The starting design was an antibody Fv modelled against a carrier domain-containing protein from Rhodococcus, of which the target sequence may represent a single domain. All structures and binding effects described here came from computation, not experiment.

Target: MQRSQFDSVLAALAPESVVAPDRPFSQSSIDSLGVVNILVAIEDAFGVEFDEQSLTAGMALSPDVLFDTVSNLAAA

Starting design: VH: EVKLEESGGGLVQPGGSMKLSCATSGFTFSYYLIDWVRQSPEKGLEWVAEILIFRFPSATYYAESVKGRFTISRDDSKRRVYLQMNTLRAEDTGIYYCTGADEDLGTFAYWGQGTLVTVSA VL: DVVMTQTPLSLPVSLGNQASISCRSSQSLLNSQGDNSLHWYLQKPGQSPKLLIYKASNRASGVPDRFSGSGSGTDFTLKISRVEAEDLGVYFCSQRVQILVTFGSGTKLEIK

Modelled complex:
Amino acid sequence: MQRSQFDSVLAALAPESVVAPDRPFSQSSIDSLGVVNILVAIEDAFGVEFDEQSLTAGMALSPDVLFDTVSNLAAA
Amino acid sequence: EVKLEESGGGLVQPGGSMKLSCATSGFTFSYYLIDWVRQSPEKGLEWVAEILIFRFPSATYYAESVKGRFTISRDDSKRRVYLQMNTLRAEDTGIYYCTGADEDLGTFAYWGQGTLVTVSA
Amino acid sequence: DVVMTQTPLSLPVSLGNQASISCRSSQSLLNSQGDNSLHWYLQKPGQSPKLLIYKASNRASGVPDRFSGSGSGTDFTLKISRVEAEDLGVYFCSQRVQILVTFGSGTKLEIK
């Protein structure tokens, strides 16, 4: 999966998150509803489904971590 | 109609444990947020924890003051959200509210009646 | 964390007079959707908090038009144009620009 495709989907919903890709969402100007919208959009765009084993980062979830998660799900 | 009802509060000694329950009903969205907010005379309203009710599993978030000691969880078959509180301290004393966000309003639109937790020797 | 500073802590007001409550945040509350994620709650004696104003200036359902919210970025104000006895209670502001929610310390409205 190409990072640029991921970044385009993310930037549509949370442009500041693309600028700081290693910053957790919990430390960014995005609330929990915003995080849900990102997760749904990523599932739809890349045909993946998050589950308990793949979405484990909690407070540490960042664009970089999410990209790695999506890449691993798409490879399976 | 969204309804939230807390239960499980009471008196507990420092270092003890307690589990709060929030009965939830009336949510019509494919996802919703349930938060615990506590209130004390000393600190006023203080956000404690949040669980996103979405597909399994859901994301959880905690205030720094309770991280590692409290765990928010859910049981969808019973339509309940729980707050497991361990290693309780006197500063955890307060009224604990279960709250729900309204997506359109963007904030806590739904509040339960609260349940009192007293941590005292 | 976003620090919410609320003033005054206690506000004695005569019935019929205007009341004004200030809420200031340590950083901008403007979210990615262009909304100020600043909300006001009223807690009447013996009750749970209830949403009064959302997104800085919008009245929640059933809130009288004598309540108005204003402000943007870091400075916000709640005004009650003509205070009535039923307005007694504690007013809280809160931010929800981040996952980690914070509240102001509250303003107790006291009727003289």

H: and L: mark the antibody's heavy and light chains, and residues without a prefix belong to the target. Numbering runs sequentially along each chain rather than following an antibody scheme.

The heavy chain sat along a target helix. From CDR-H1, H:Tyr31 and H:Leu33 together covered Ser32, Leu33 and Val36. In CDR-H2, H:Glu50 hydrogen-bonded to Ser32, H:Leu52 and H:Phe54 met Val36 and Val40 respectively, H:Arg55 formed a salt bridge with Glu43, and H:Pro57 reached the loop residues Asp51 and Glu52. The framework residue H:Tyr61 rested on Met59. In CDR-L3, L:Val97 and L:Ile99 made backbone hydrogen bonds with Ile30, and L:Ile99 also lay against Phe25, Ser26 and Asp31. Each round was built on, and compared with, the best design so far, called the working design.

Round 1 made the substitution H:L33I, and predicted binding was stronger. Isoleucine touched Ser32 and Leu33 just as leucine had. Elsewhere, L:Arg96 gained a hydrogen bond to Ser32, while H:Tyr31 lost Val36. Isoleucine branches closer to the backbone, which may have fitted the helix better, although its own contacts did not explain the gain. The substitution was carried forward.

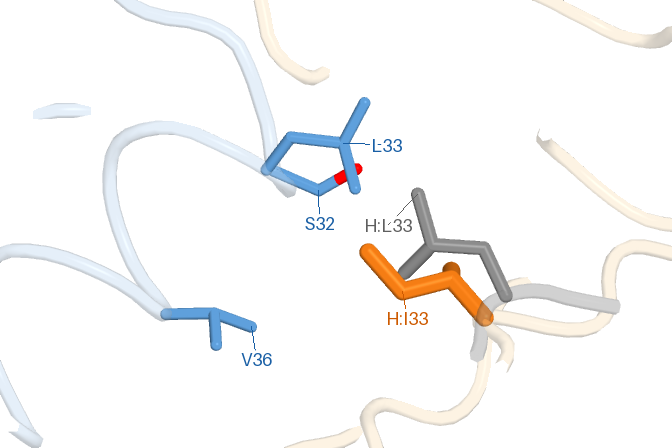
H:L33I is shown with the old side chain in gray, the new one in orange, and target residues Ser32, Leu33 and Val36 in blue. In every panel, a dashed line is a polar contact in that particular model; only those that persist from model to model count as bonds in the text.

Round 2 tried H:E50N, which underperformed badly in silico and was dropped. The glutamate had hydrogen-bonded to Ser32, whereas the variant could not be placed reliably on the target. Asparagine is shorter and uncharged, so it plausibly failed to replace that polar anchor.

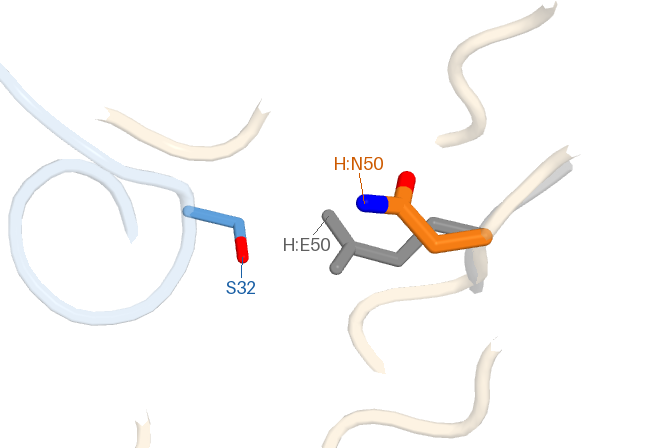
H:E50N is laid onto the earlier design's pose beside Ser32.

In round 3, H:I53M/H:R55H/L:S32K sharply decreased predicted affinity. Beforehand, H:Ile53 had leaned on Val36, H:Arg55 had paired with Glu43, and L:Ser32 had grazed Leu13, Pro15 and Glu16. No trustworthy binding mode emerged afterwards. Histidine is shorter than arginine and mostly neutral, making a lost salt bridge one possible cause, but the three effects could not be separated. None was kept.

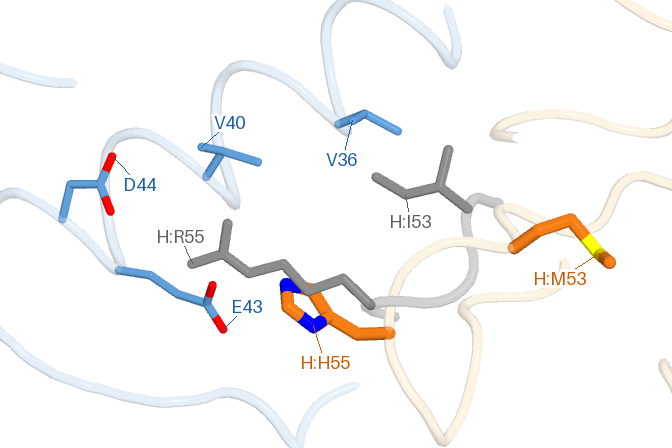
H:I53M/H:R55H is overlaid on the earlier pose near Val36, Val40, Glu43 and Asp44.

Round 4 combined H:R55A/H:F56Y/L:L100Y, and predicted binding was far weaker. Alanine removed the charge facing Glu43. Tyrosine added a hydroxyl to H:Phe56, whose ring had nestled among Leu39, Val40, Glu43, Phe50 and Leu55, a mostly nonpolar setting. L:Leu100 had only brushed Met59. With the variant's placement uncertain, either heavy-chain substitution was a reasonable suspect, and the working design stood.

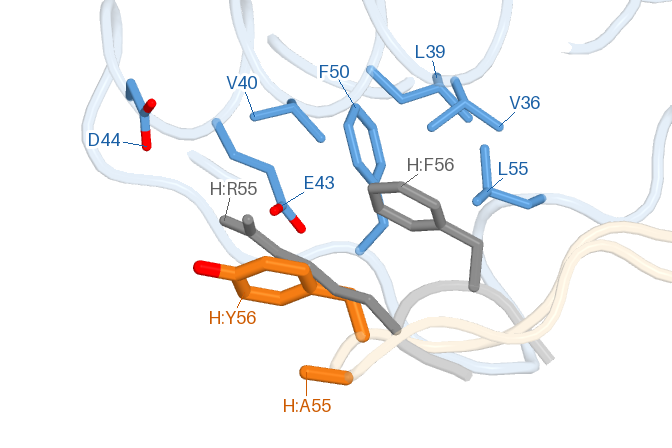
H:R55A/H:F56Y is superimposed on the earlier pose among Leu39, Val40, Glu43, Phe50 and Leu55.

Round 5 introduced H:A101I, which greatly increased predicted affinity. This CDR-H3 alanine had made no consistent contact, but isoleucine reached Leu33. Other packing appeared too, with H:Ile33 and H:Phe56 meeting Val36 and H:Arg55 meeting Val40. The larger side chain probably helped bury the target leucine and settled the neighbouring loops against the helix. This variant became the working design.

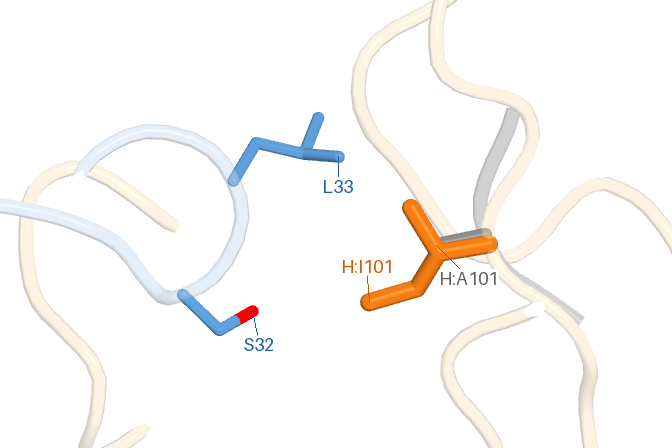
H:A101I is shown with Ser32 and Leu33.

Round 6 tested H:E103L/H:G106V/L:S32T, a set expected to hurt binding severely. H:Glu103 and H:Gly106 had been at the fringe of Leu33, and L:Ser32 at the fringe of Val18, yet the variant had no dependable pose. Such faint contacts did not explain the loss. Glycine permits backbone shapes that valine resists, so a distorted CDR-H3 was one possibility. The set was discarded.

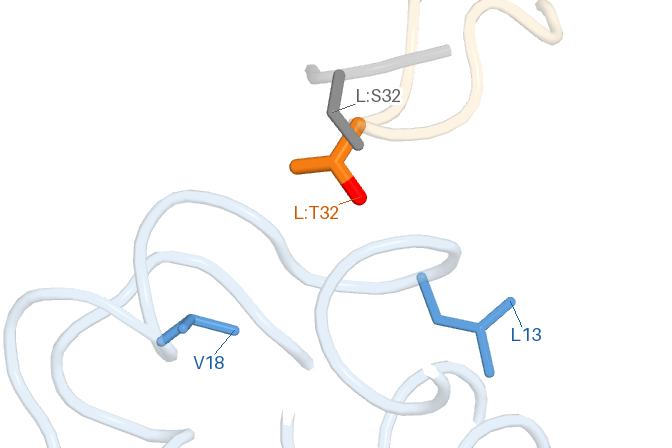
L:S32T is shown near Leu13 and Val18.

With H:G106F alone in round 7, predicted binding was much weaker. Where glycine had skimmed Leu33, phenylalanine pressed against both Asp31 and Leu33, and the binder shifted. H:Tyr31 gained Leu33 and Val36, but H:Ile33 and H:Ile53 came off Val36, and H:Arg55 came off Val40. Together with round 6, this suggested that the position needed glycine's small size or flexibility, and that a new contact could cost more than it brought. Glycine stayed.

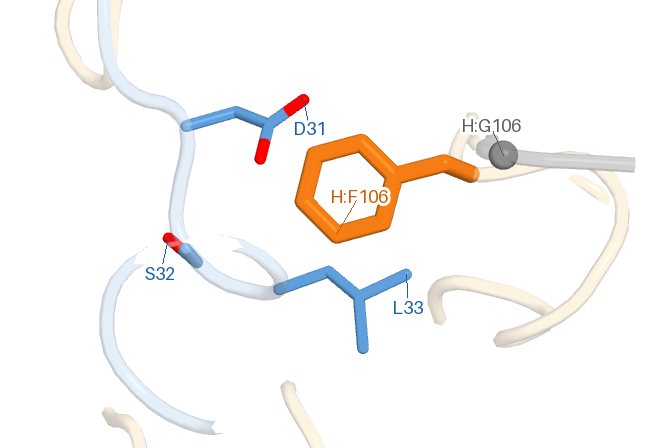
H:G106F is shown beside Asp31, Ser32 and Leu33.

Round 8 made H:F54I and left predicted affinity about the same. Although H:Phe54 had touched Val40 at the start, it had no stable partner by now, and isoleucine found none either. H:Phe56 lost Val36 and H:Pro57 lost Glu52 at no evident cost. The working design was unchanged.

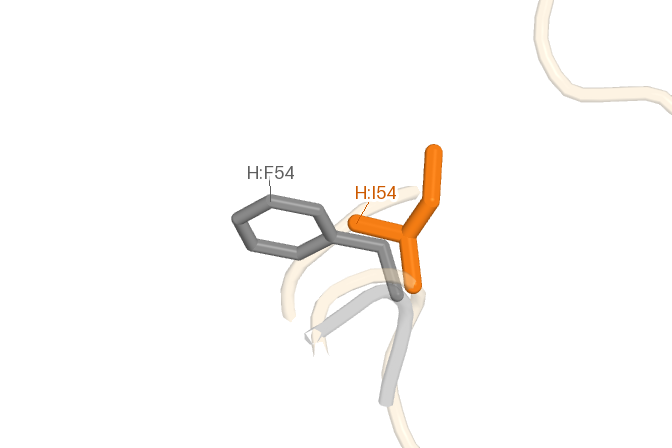
H:F54I is shown with no target residue close enough to be drawn.

In round 9, H:F29S/H:F54I/H:P57A outperformed the working design in silico. Neither residue at heavy position 29 engaged the target, but H:Ile54 now lay on Val36 and Leu39, and H:Ala57 exchanged proline's contact with Glu52 for Phe50, Asp51 and Leu55. H:Tyr31 gained Val40 and a hydrogen bond to Glu43, and H:Leu52 gained Val35. Meanwhile H:Ile53 and H:Phe56 left Val36, and H:Arg55 left Val40.

Since H:F54I alone had been neutral, the gain appeared to need at least one of its companions. Removing proline's backbone constraint may have let CDR-H2 rearrange and present different residues to the hydrophobic patch. All three substitutions were carried forward.

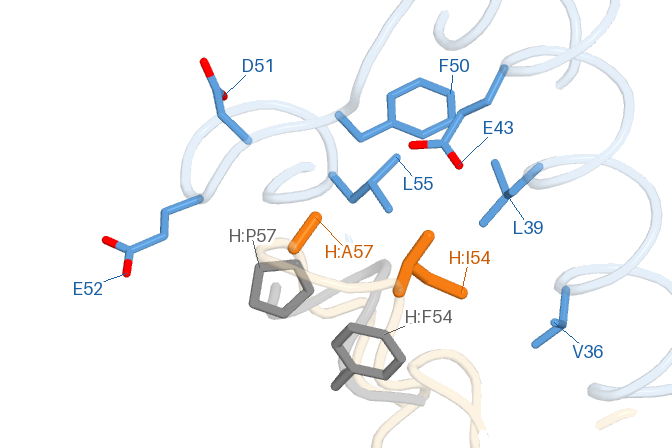
H:F54I/H:P57A is shown with Val36, Leu39, Phe50, Asp51, Glu52 and Leu55.

Round 10 tried H:F56P/H:A57L/L:I99V, and predicted affinity decreased steeply. Proline gave up the contact that H:Phe56 now made with Glu49, while leucine kept alanine's partners and added Glu52. L:Val99 retained Asp31 and Ser32 but lost Phe25 and the backbone bond to Ile30. H:Tyr31 also traded Val40 and Glu43 for Val36. A stiffened CDR-H2 or a loosened CDR-L3 could each have contributed, and the set was rejected.

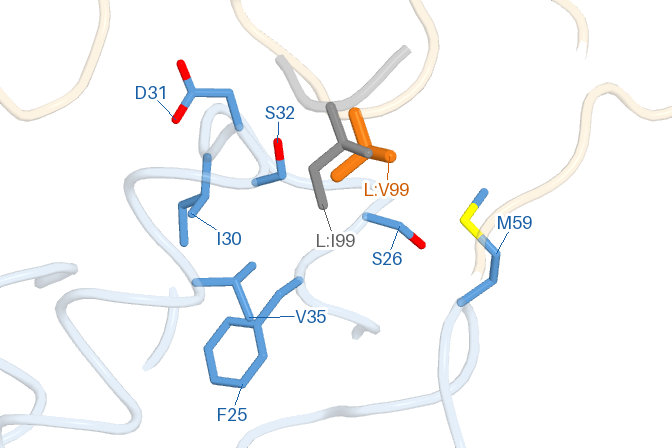
L:I99V is shown among Phe25, Ser26, Ile30, Asp31 and Ser32.

Round 11 isolated H:F56Y, which was expected neither to help nor to hurt. Phenylalanine had rested on Glu49, and tyrosine only skirted Glu49, Asp51 and Glu52. A hydroxyl was presumably easy to accommodate at this polar edge. That said little about round 4, when the ring had occupied a more hydrophobic site. Phenylalanine was retained.

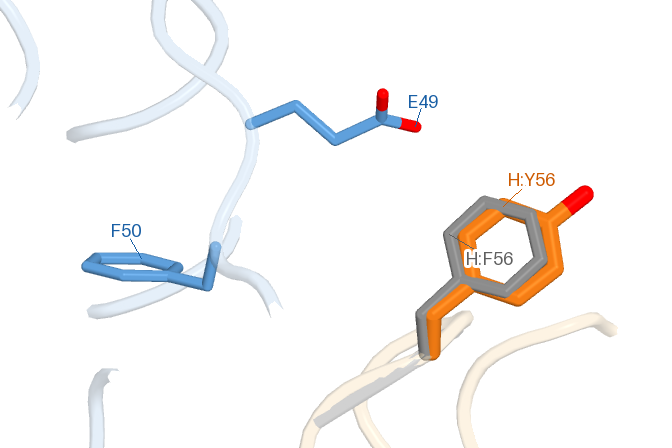
H:F56Y is shown next to Glu49 and Phe50.

After H:I33V in round 12, predicted binding was essentially unchanged. Isoleucine's contacts with Ser32, Leu33 and Val36 became marginal with the shorter valine, while H:Glu103 picked up Leu33, perhaps compensating. Both residues branch at the beta carbon, so shape may have mattered more than size, consistent with round 1. Isoleucine remained in the working design.

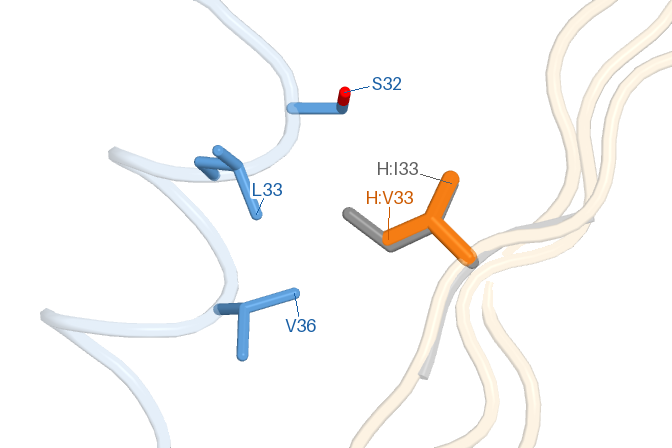
H:I33V is shown with Ser32, Leu33 and Val36.

Round 13 made H:R55K, which performed on a par with the working design in silico. Arginine had bridged to both Glu43 and Glu49, and lysine kept only the Glu49 bridge. H:Thr60 gained hydrogen bonds to the backbone of target Ala57 and H:Phe56 met Asp51, while H:Tyr61 lost Met59. Either long, positively charged side chain seemed to suit this acidic patch. Arginine was kept.

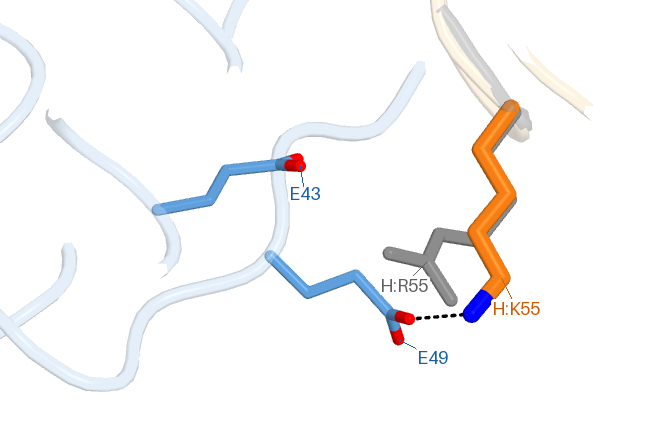
H:R55K is shown with Glu43 and Glu49.

In round 14, H:R55I/H:D102N/L:I99V made predicted binding far weaker. The binder moved, and H:Ile55, unable to form arginine's salt bridges, lay against Phe50, Asp51, Glu52 and Leu55. H:Asn102 lost aspartate's slight touch on Leu33. L:Val99 met Ser29 and Asp31, without Phe25, Ser32 or the Ile30 bond. H:Ile33, H:Leu52 and H:Ile54 all left Val36. The missing charge and shortened L:Ile99 echoed earlier losses, though neither was tested alone. The working design stood.

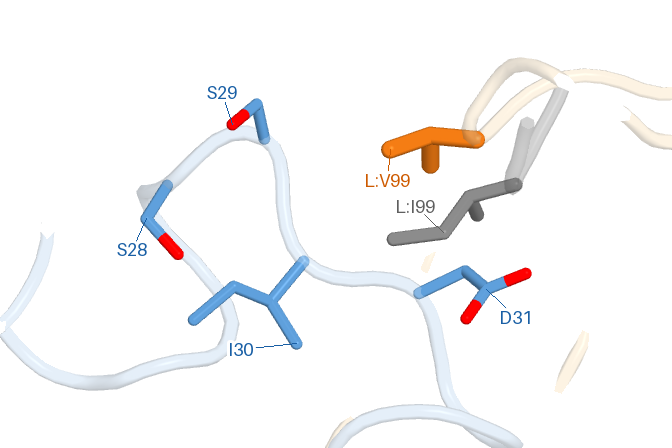
L:I99V is shown near Ser28, Ser29, Ile30 and Asp31, with the old binder laid onto the new pose.

Round 15 tested H:Y31L/H:A57Q/L:S32W, which underperformed by a wide margin in silico and was set aside. Leucine lost tyrosine's hold on Val40 and Glu43, merely grazing Leu33 and Val36. Glutamine met Glu52, Gln53 and Thr56 in place of Phe50, Asp51 and Leu55. Tryptophan replaced serine's contact with Pro15 by spreading across Leu13, Ala14, Ile30, Gly34, Asn37 and Ile38. The pose changed, pulling H:Ile33 off Ser32 and Val36 and H:Leu52 off Val35. The broad new patch apparently did not repay the disruption of the established interface.

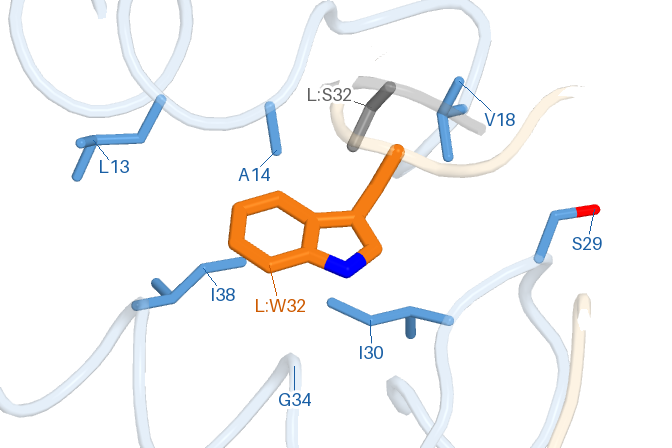
L:S32W is shown near Leu13, Ala14, Ile30, Gly34 and Ile38, with the old binder laid onto the new pose.

The best design overall was the one from round 9, carrying H:F29S/H:L33I/H:F54I/H:P57A/H:A101I and an unaltered light chain. Its predicted binding was far stronger than that of the starting design, and its interface was modelled with confidence.

Final design: VH: EVKLEESGGGLVQPGGSMKLSCATSGFTSSYYIIDWVRQSPEKGLEWVAEILIIRFASATYYAESVKGRFTISRDDSKRRVYLQMNTLRAEDTGIYYCTGIDEDLGTFAYWGQGTLVTVSA VL: DVVMTQTPLSLPVSLGNQASISCRSSQSLLNSQGDNSLHWYLQKPGQSPKLLIYKASNRASGVPDRFSGSGSGTDFTLKISRVEAEDLGVYFCSQRVQILVTFGSGTKLEIK

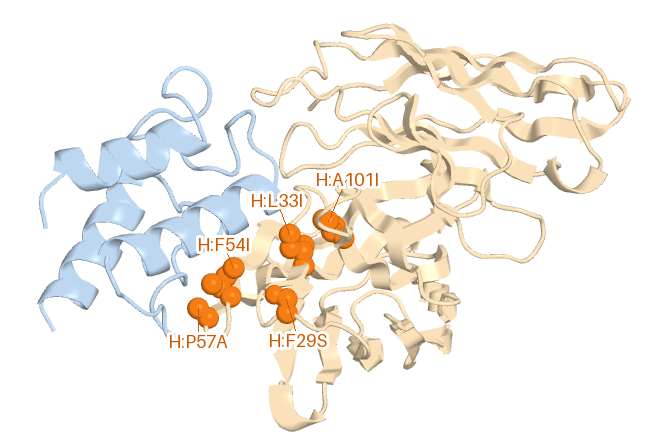
The whole final complex is shown with the target in pale blue, the binder in pale orange, and side chains that differ from the start as orange spheres.

The predictions favored aliphatic side chains over the target's hydrophobic helix face: H:Ile101 on Leu33, a beta-branched residue at heavy position 33, and H:Leu52 and H:Ile54 across Val35, Val36 and Leu39. A small H:Ala57 beside Phe50 and Leu55 belonged to the same arrangement, although it and H:Ile54 were favored only as part of a set. Around this core, the preferred polar partners were H:Glu50 for Ser32 and arginine or lysine at heavy position 55 for the patch formed by Glu43 and Glu49. In the final model, H:Tyr31 also bonded to Glu43, L:Arg96 paired with Asp31 and Ser32, and L:Ile99 held Phe25 and the Ile30 backbone.

The clearest things to avoid were asparagine in place of H:Glu50 and bulk at H:Gly106. Removing the positive charge at heavy position 55, shortening L:Ile99 and enlarging L:Ser32 also accompanied large predicted losses, but only in combination with other substitutions, so those cautions were less certain.